# Engineering an antibody Fv against a DUF2789 domain-containing protein

Target, a DUF2789 domain-containing protein from Pseudomonadota: MDQTVHPFSELFAQLGLPDDEASIRAFIAEHAPLPDDVRLEEAPFWTPAQAQLLREERIEDADWIVVIDQLNVAMHATPDP

Starting Fv: VH: EVQLQQSGAELVKAGASVKLSCPASGLTSSMGELHWVKQRPEQGLEWIGRINRKVESAKFDPKFQGKATITADTSSNTAYLQLSSLTSEDTAVYYCARDIRSRLHYWGQGTTLTVSS VL: DIQMTQSSSSFSVSLGDRVTITCKATEDRTHSNAWYQQKPGSAPRLLISGDDYNHTGVPSRFSGSGSGKDYTLSITSLQTEDVATYYCQQYGAIVRTFGGGTKLEIK

Here is the predicted structure of the unmutated complex.
């Protein structure tokens, strides 16, 4: 079953950040792990506009739910040695 | 709040190249991607491609491979569309647009390109 | 590439009509269909995205529906300012695609 998917590169472009694979990997490495009680959009390094973009509030953005959740999971992951 | 002020109309001879510009201003103007859309006279919209202004490479509709190049200048917050080997088929209005989560919320006024023989 | 087909290129309409414009995708574009309005001499304007969500400032007489491969834009009680060309678009693939457009003309 085909489904609409937005890759991390599109999400990083939305955030106004470099979206090549190395830049994405570096961003996640710099900021992960977030504390378990901090939601992705609540992290202190976002601008207000970036935080608003990440907030999962509306049905009109259903196609973006998956990639935002994937970023949330990646940002809460414990780095492997 | 985002504004896209496209460059002025162009009259260019067949065989030449042209570079159209789309400077962006306003809050959040650096977020999202810039898209280029072609509209030939009396015809529909054709999506050309998009670019994240923080990188050098763009994504294109395959039918514009070799015809169109999309670039960006982060310091001026401007995207560019270059068209090469111009023919009469390139006579069109070219729009730039900025998305919010893929929805093209902000549009420039369009640049009319006329290709003369 | 995903094709978006609007089977009618134009409709002749009367003020007050209910108008339905259709668009068919070659693949499922659920949540990734949008509708744009374009008046002569102007840039397109986003009306609806996510298949059925009216953006700010879009009158409630416009509505979107559909899922899977089939999408519709409906206009109830057509008004003079609604005379325009309407384009569907998919944005779920790397390459975005517009439909061919449907122009509304007053009878």
């Amino acid at each position: 079953m085909d489904q609409t998917v937005h890759p991390f590169s599109e999400l990083f472009a939305q955030l106004g950040l470099p979206d090549d694979e190395a830049s994405i990997r570096a961003f996640i490495a710099e900021h992960a792990p977030l504390p378990d009680d901090v939601r992705l959009e609540e992290a202190p390094f976002w601008t207000p506009a970036q935080a608003q973009l990440l907030r999962e509030e509306r049905i009109e953005d259903a196609d973006w739910i998956v990639v935002i959740d994937q970023l949330n999971v990646a940002m809460h992951a414990t780095p492997d040695p | 709040e985002v504004q896209l002020q496209q460059s002025g109309a162009e009259l260019v001879k067949a065989g030449a190249s042209v570079k159209l510009s789309c400077p962006a201003s306003g809050l959040t103007s650096s977020m999202g991607e810039l898209h280029w859309v072609k509209q030939r006279p009396e015809q529909g919209l054709e999506w050309i491609g998009r670019i994240n202004r923080k990188v050098e490479s763009a994504k294109f509709d395959p039918k514009f491979q070799g015809k169109a190049t999309i670039t960006a200048d982060t310091s001026s917050n401007t995207a560019y569309l270059q068209l090469s080997s111009l023919t009469s088929e390139d006579t069109a209005v070219y729009y730039c647009a900025r998305d919010i989560r893929s929805r093209l919320h902000y549009w420039g006024q369009g640049t009319t390109l006329t290709v003369s023989s | 590439d995903i094709q978006m087909t609007q089977s009618s290129s134009s409709f002749s309409v009367s003020l007050g009509d209910r108008v339905t414009i259709t668009c068919k995708a070659t693949e499922d574009r659920t949540h990734s269909n949008a509708w744009y309005q374009q008046k002569p001499g102007s840039a397109p304007r986003l009306l609806i995205s996510g298949d059925d969500y009216n953006h700010t400032g879009v009158p409630s007489r416009f509505s979107g529906s559909g899922s899977g491969k089939d999408y519709t834009l409906s206009i109830t009680s057509l008004q003079t300012e609604d005379v325009a060309t309407y384009y569907c678009q998919q944005y779920g693939a790397i390459v975005r695609t517009f439909g061919g457009g449907t122009k509304l003309e007053i009878k």

The site combines target helix residues, including E10, A13, Q14, D63 and W64, with loop residues such as G16 to D19, D61 and the N-terminal D2 to T4. It offers many acidic side chains alongside nonpolar patches.

Numbering is sequential along each chain, rather than by an antibody scheme. All structures and all changes in binding are computed, not measured. Each variant is compared with the template, the best design so far.

## 1. Light-chain Y91L/G92I

In CDR-L3, Y91 grazes target H6 and D63, and G92 grazes target T4 and V5. With Y91L/G92I, predicted affinity falls sharply, and the model cannot place the Fv reliably. Such light contacts explain little, though a branched residue replacing glycine may strain the loop.

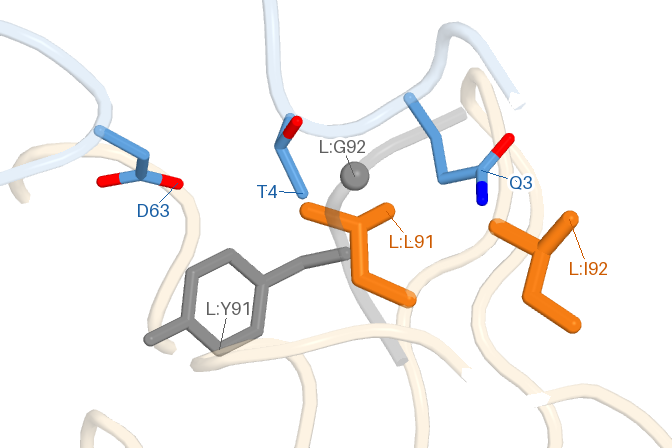
Light-chain Y91L/G92I near target Q3, T4 and D63, with old side chains gray, new ones orange and target residues blue. Throughout, dashed lines are the polar contacts of just the one model drawn; a bond that most other predictions lack is treated as absent in the text.

## 2. Heavy-chain G32T and light-chain R96S

Heavy-chain G32 makes backbone-to-backbone hydrogen bonds with target A13 and Q14, while light-chain R96 forms a salt bridge with target E10. Per the model, this pair probably impairs recognition severely. Threonine may crowd the close backbone approach, and serine cannot supply the charge.

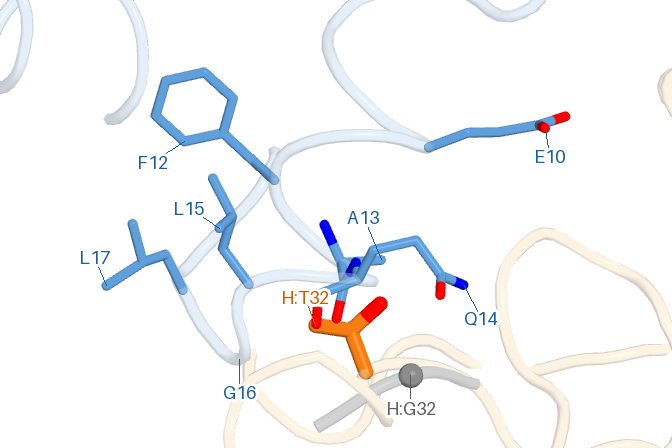
Heavy-chain G32T, overlaid on the template pose, near target A13 and Q14.

## 3. Heavy-chain S30D/R50V/S102T and light-chain Y53W

Heavy-chain R50 pairs with target E10, and both serines lie at the fringe of contact. Light-chain Y53 rests against target E60. Consider the four substitutions together: they are predicted to hurt binding badly. Removing a positive charge and adding a negative one plausibly suits this acidic surface poorly.

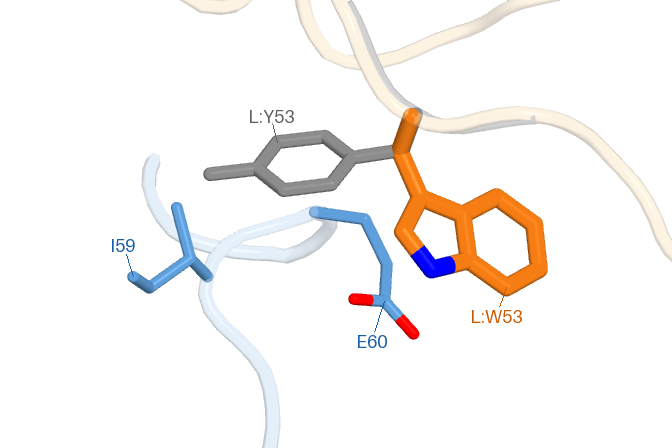
Light-chain Y53W, overlaid on the template pose, beside target I59 and E60.

## 4. Heavy-chain S30I/N52L/R101K and light-chain G92D

Heavy-chain N52 hydrogen-bonds to target D19 and the L17 backbone. Heavy-chain R101 lies against target Q14 and W64 and forms a salt bridge with target D61. The other two positions make only glancing contact. What these substitutions produce is much weaker predicted binding. Lysine preserves the charge, whereas leucine cannot make asparagine's side-chain hydrogen bonds, so N52L is a reasonable suspect.

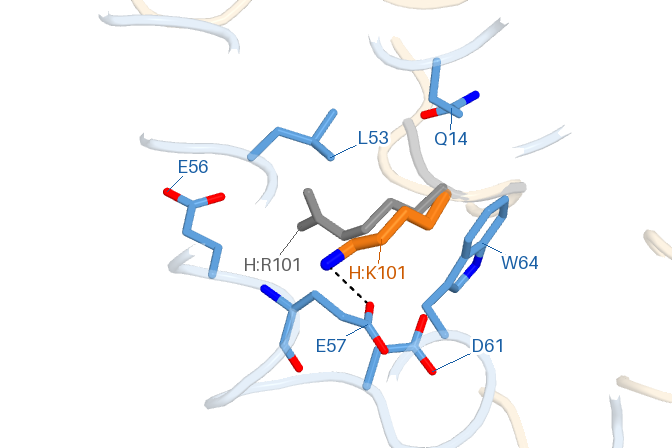
Heavy-chain R101K among target Q14, D61 and W64.

## 5. Heavy-chain M31T/N52L/R101K and light-chain Y53N

Heavy-chain M31 nestles among target Q14, L15, A49 and Q50, and the other positions have the contacts described above. The model suggests this set leaves the Fv binding far less tightly. Besides the polar bonds of N52, shorter side chains at heavy-chain 31 and light-chain 53 may give up contact surface.

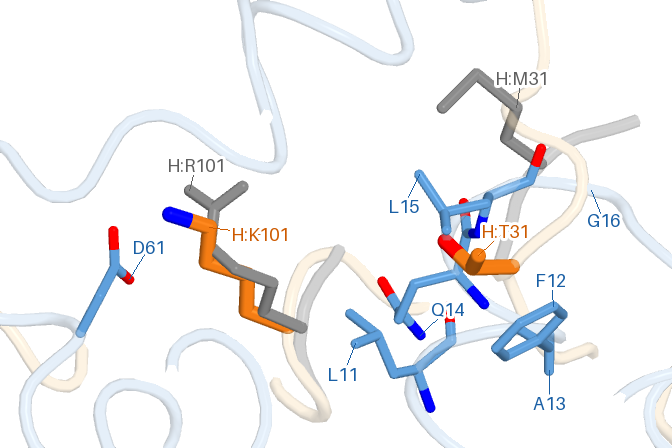
Heavy-chain M31T/R101K, overlaid on the template pose, near target Q14, L15 and D61.

## 6. Heavy-chain R101K/S102L and light-chain D28Y/G92S

Beside R101 and its salt bridge, heavy-chain S102 only skims target H6, E10, Q14 and W64. Light-chain D28 and G92 brush the target's N-terminal segment. With these substitutions, predicted affinity rises.

Heavy-chain K101 keeps the salt bridge to target D61 and its backbone hydrogen bond to target Q14. It loses the hydrogen bond to target W64 but gains contact with target L53. Heavy-chain L102 settles against target W64, while neither new light-chain residue makes a lasting contact. Nearby, heavy-chain R103 shifts its salt bridge from target D63 to E60, and the light-chain T30 backbone bonds to target T4.

Leucine against an indole ring is a plausible source of the gain, though no substitution is isolated. Lysine is evidently tolerated here, strengthening the suspicion of N52L in variants 4 and 5. All four substitutions enter the template.

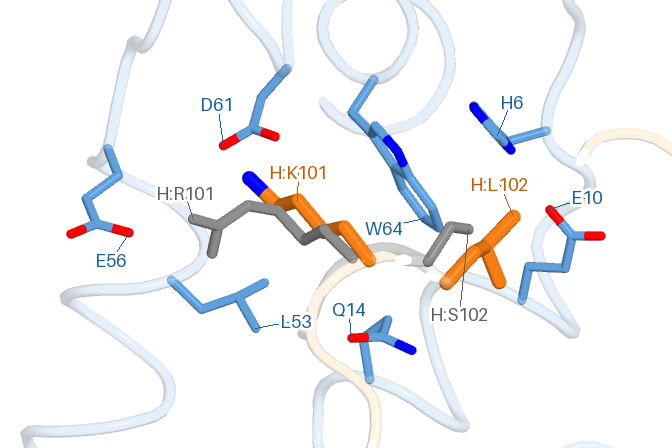
Heavy-chain R101K/S102L near target Q14, L53, D61 and W64.

## 7. Heavy-chain M31T/K101S/L102R and light-chain T30Q

Heavy-chain M31, K101 and L102 together cover target L15, L53 and W64, and light-chain T30 bonds to target T4. Per the model, this variant probably impairs recognition greatly. Serine cannot bridge to target D61, and arginine puts a charge where leucine met an aromatic ring. Either could contribute, as could shortening M31.

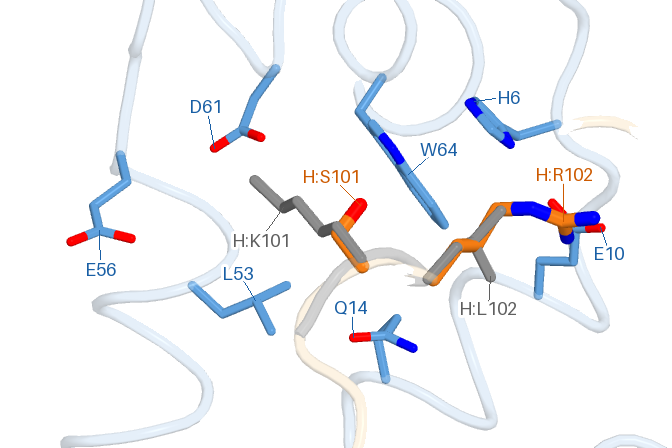
Heavy-chain K101S/L102R, overlaid on the template pose, near target D61 and W64.

## 8. Heavy-chain N52S and light-chain Y53P

Heavy-chain N52 ties CDR-H2 to target L17 and D19, and light-chain Y53 leans on target E60. Taken together, the substitutions are expected to hurt binding considerably. Serine may be too short to reach both partners, and proline removes the aromatic ring while constraining CDR-L2.

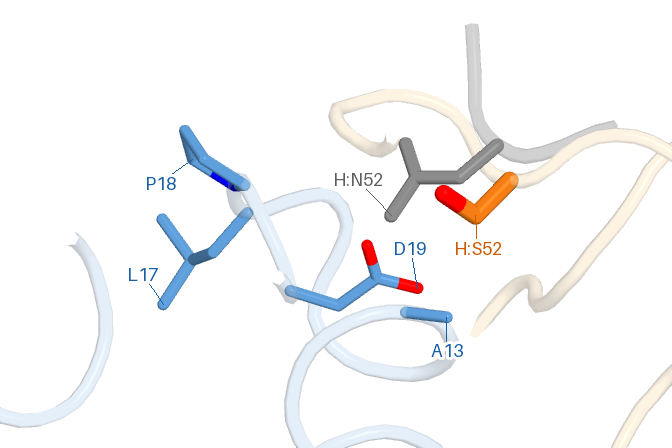
Heavy-chain N52S, overlaid on the template pose, near target L17 and D19.

## 9. Heavy-chain G32F/D99E/K101M and light-chain S49N

Heavy-chain G32, D99 and K101 all hydrogen-bond to target Q14, while light-chain framework residue S49 bonds to target E60. The modelled result is far weaker binding. Methionine resembles lysine in length but offers target D61 no charge, and phenylalanine probably needs more room than the glycine position allows.

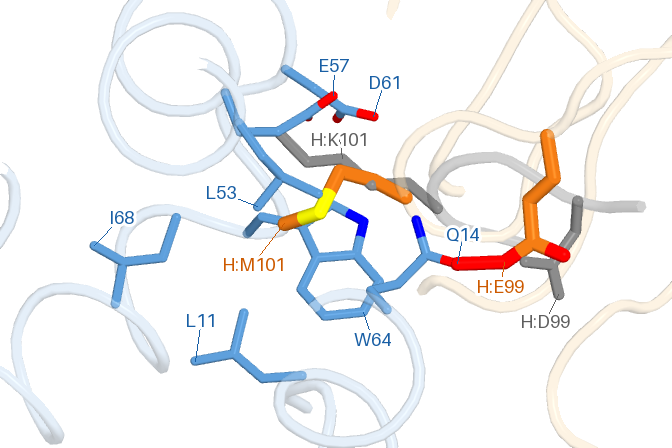
Heavy-chain D99E/K101M near target Q14, D61 and W64.

## 10. Heavy-chain G32S/N52F/I100E and light-chain Y53N

Heavy-chain G32 and N52 hold the target stretch from A13 to D19, heavy-chain I100 just reaches target Q14, and light-chain Y53 contacts target E60. This combination is predicted to leave the Fv binding much less tightly. Phenylalanine lacks asparagine's polar groups, and glutamate brings another acid toward an acidic target, but the cause remains unresolved.

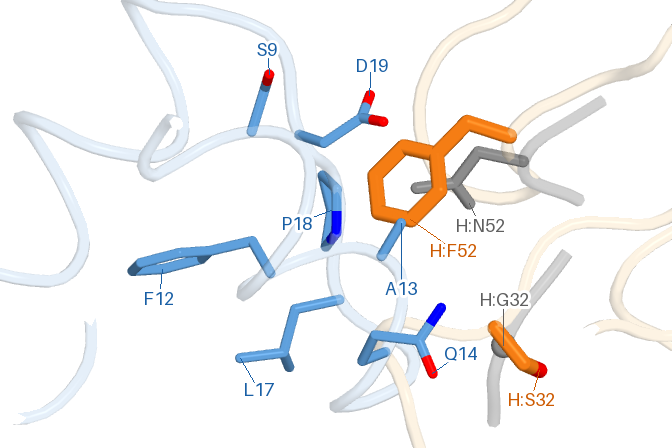
Heavy-chain G32S/N52F, overlaid on the template pose, near target A13, L17 and D19.

## 11. Heavy-chain V55N/K101P

V55 sits against target P18, and K101 reaches target Q14 and D61. With V55N/K101P, computed affinity drops steeply. Proline lacks both the charge and a backbone NH, and asparagine is probably a poorer partner than valine for the nonpolar target ring.

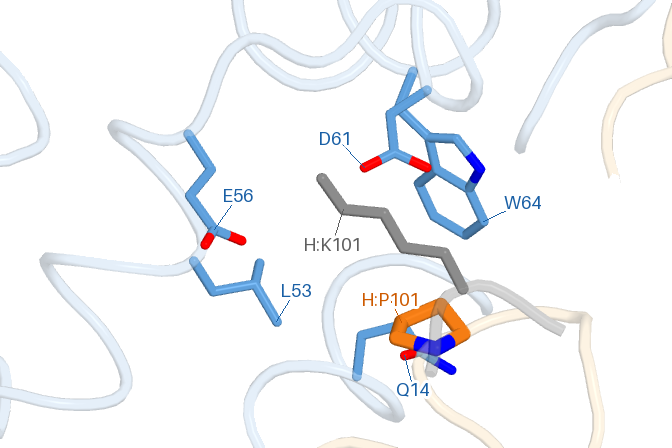
Heavy-chain K101P, overlaid on the template pose, near target Q14, D61 and W64.

## 12. Heavy-chain V55I/K101D

The same positions, facing target P18 and D61, change again. Per the model, V55I/K101D probably does major damage to recognition. Isoleucine is a conservative replacement, so the likelier cause is aspartate, which would turn attraction to target D61 into repulsion.

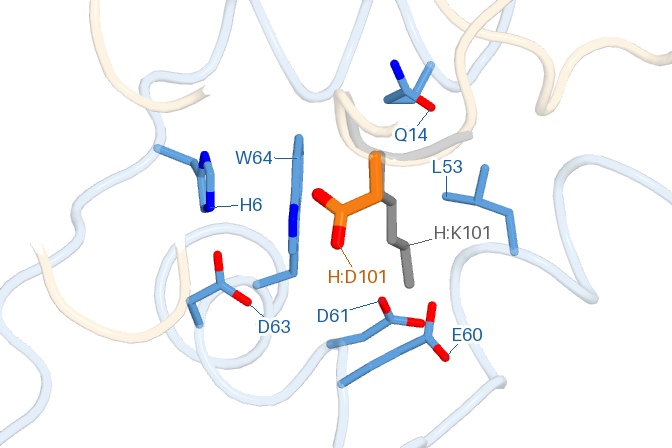
Heavy-chain K101D, overlaid on the template pose, near target E60, D61 and D63.

## 13. Heavy-chain M31Y/E33F/R50N/D99Q

M31 lies against target L15, A49 and L53. E33 touches target A13 but sits near the like charge of target D19. R50 now only brushes target E10, and D99 bonds to target Q14. As a group, the substitutions are predicted to hurt binding severely. Rigid tyrosine may not fit where methionine can bend, though the contacts single out no culprit.

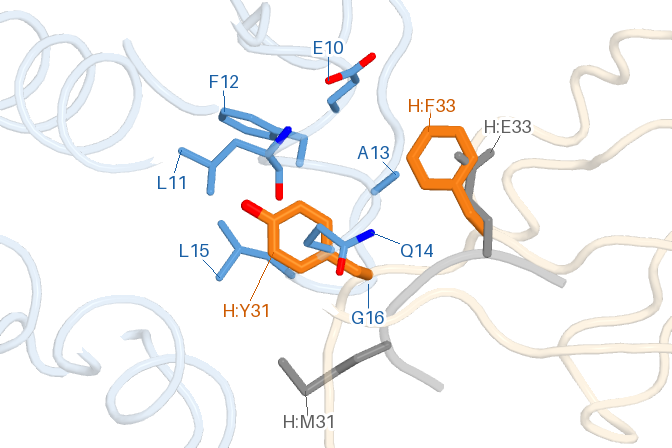
Heavy-chain M31Y/E33F, overlaid on the template pose, near target A13, Q14 and L15.

## 14. Heavy-chain G32A/R50L

G32 meets target A13 and Q14 backbone to backbone, and R50 remains near target E10. What G32A/R50L produces is much weaker predicted binding. Even a methyl group may crowd position 32, or the arginine may matter more than its slight contact suggests.

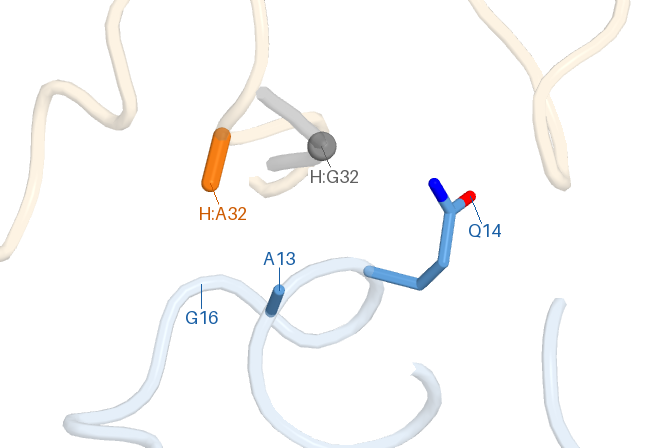
Heavy-chain G32A beside target A13, Q14 and G16.

## 15. Heavy-chain E33F and light-chain Y53W

Heavy-chain E33 contacts target A13 near the acidic D19, and light-chain Y53 lies along target E60. The model indicates that this pair leaves the Fv binding more tightly.

Heavy-chain F33 covers target E10 and A13, and the like-charge pairing disappears. Light-chain W53 keeps its contact with target E60 and adds a hydrogen bond, presumably through the indole NH. Heavy-chain M31 gains contact with target G16, while heavy-chain G32 loses its bond to target Q14.

Either substitution could supply the gain. Their presence in variants 3 and 13 suggests that accompanying changes caused those losses. Both enter the template.

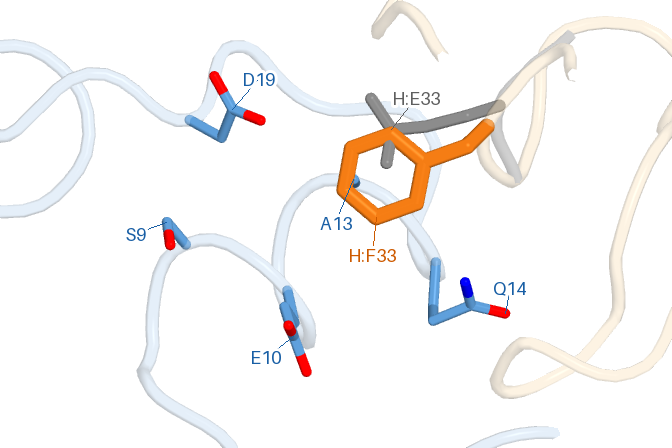
Heavy-chain E33F near target E10, A13 and D19.

## The resulting design

The best design is variant 15, which combines heavy-chain E33F/R101K/S102L with light-chain D28Y/Y53W/G92S. It is predicted to bind better than the starting Fv, with a confidently modelled interface.

Final sequence: VH: EVQLQQSGAELVKAGASVKLSCPASGLTSSMGFLHWVKQRPEQGLEWIGRINRKVESAKFDPKFQGKATITADTSSNTAYLQLSSLTSEDTAVYYCARDIKLRLHYWGQGTTLTVSS VL: DIQMTQSSSSFSVSLGDRVTITCKATEYRTHSNAWYQQKPGSAPRLLISGDDWNHTGVPSRFSGSGSGKDYTLSITSLQTEDVATYYCQQYSAIVRTFGGGTKLEIK

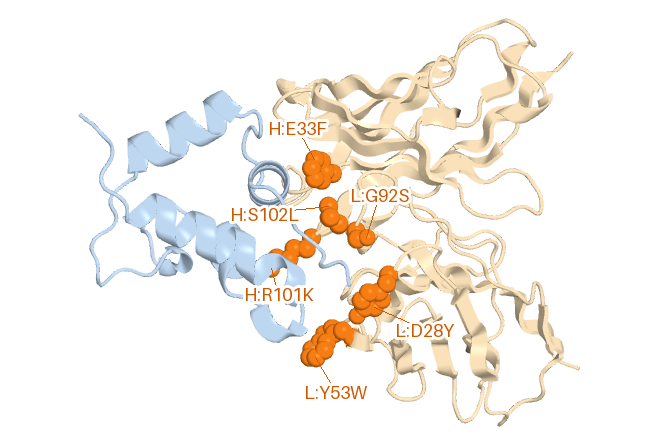
The final complex, with the target pale blue, the Fv pale orange and side chains that differ from the start as orange spheres.

## What the target wants

The predictions favor a long, positively charged side chain at heavy-chain 101, reaching past target L53 and W64 to D61, with nonpolar leucine beside it at 102. They favor aromatic residues at heavy-chain 33, over target A13, and at light-chain 53, where tryptophan can also hydrogen-bond to target E60.

Along target E10 to D19, they favor keeping the heavy chain's flexible M31, compact G32, cationic R50 and hydrogen-bonding N52 and D99. Every variant that replaces one of these fares much worse in the model, although always alongside other substitutions. The predictions argue against crowding the close backbone contact, stripping out polar partners, and placing acids opposite the target's own.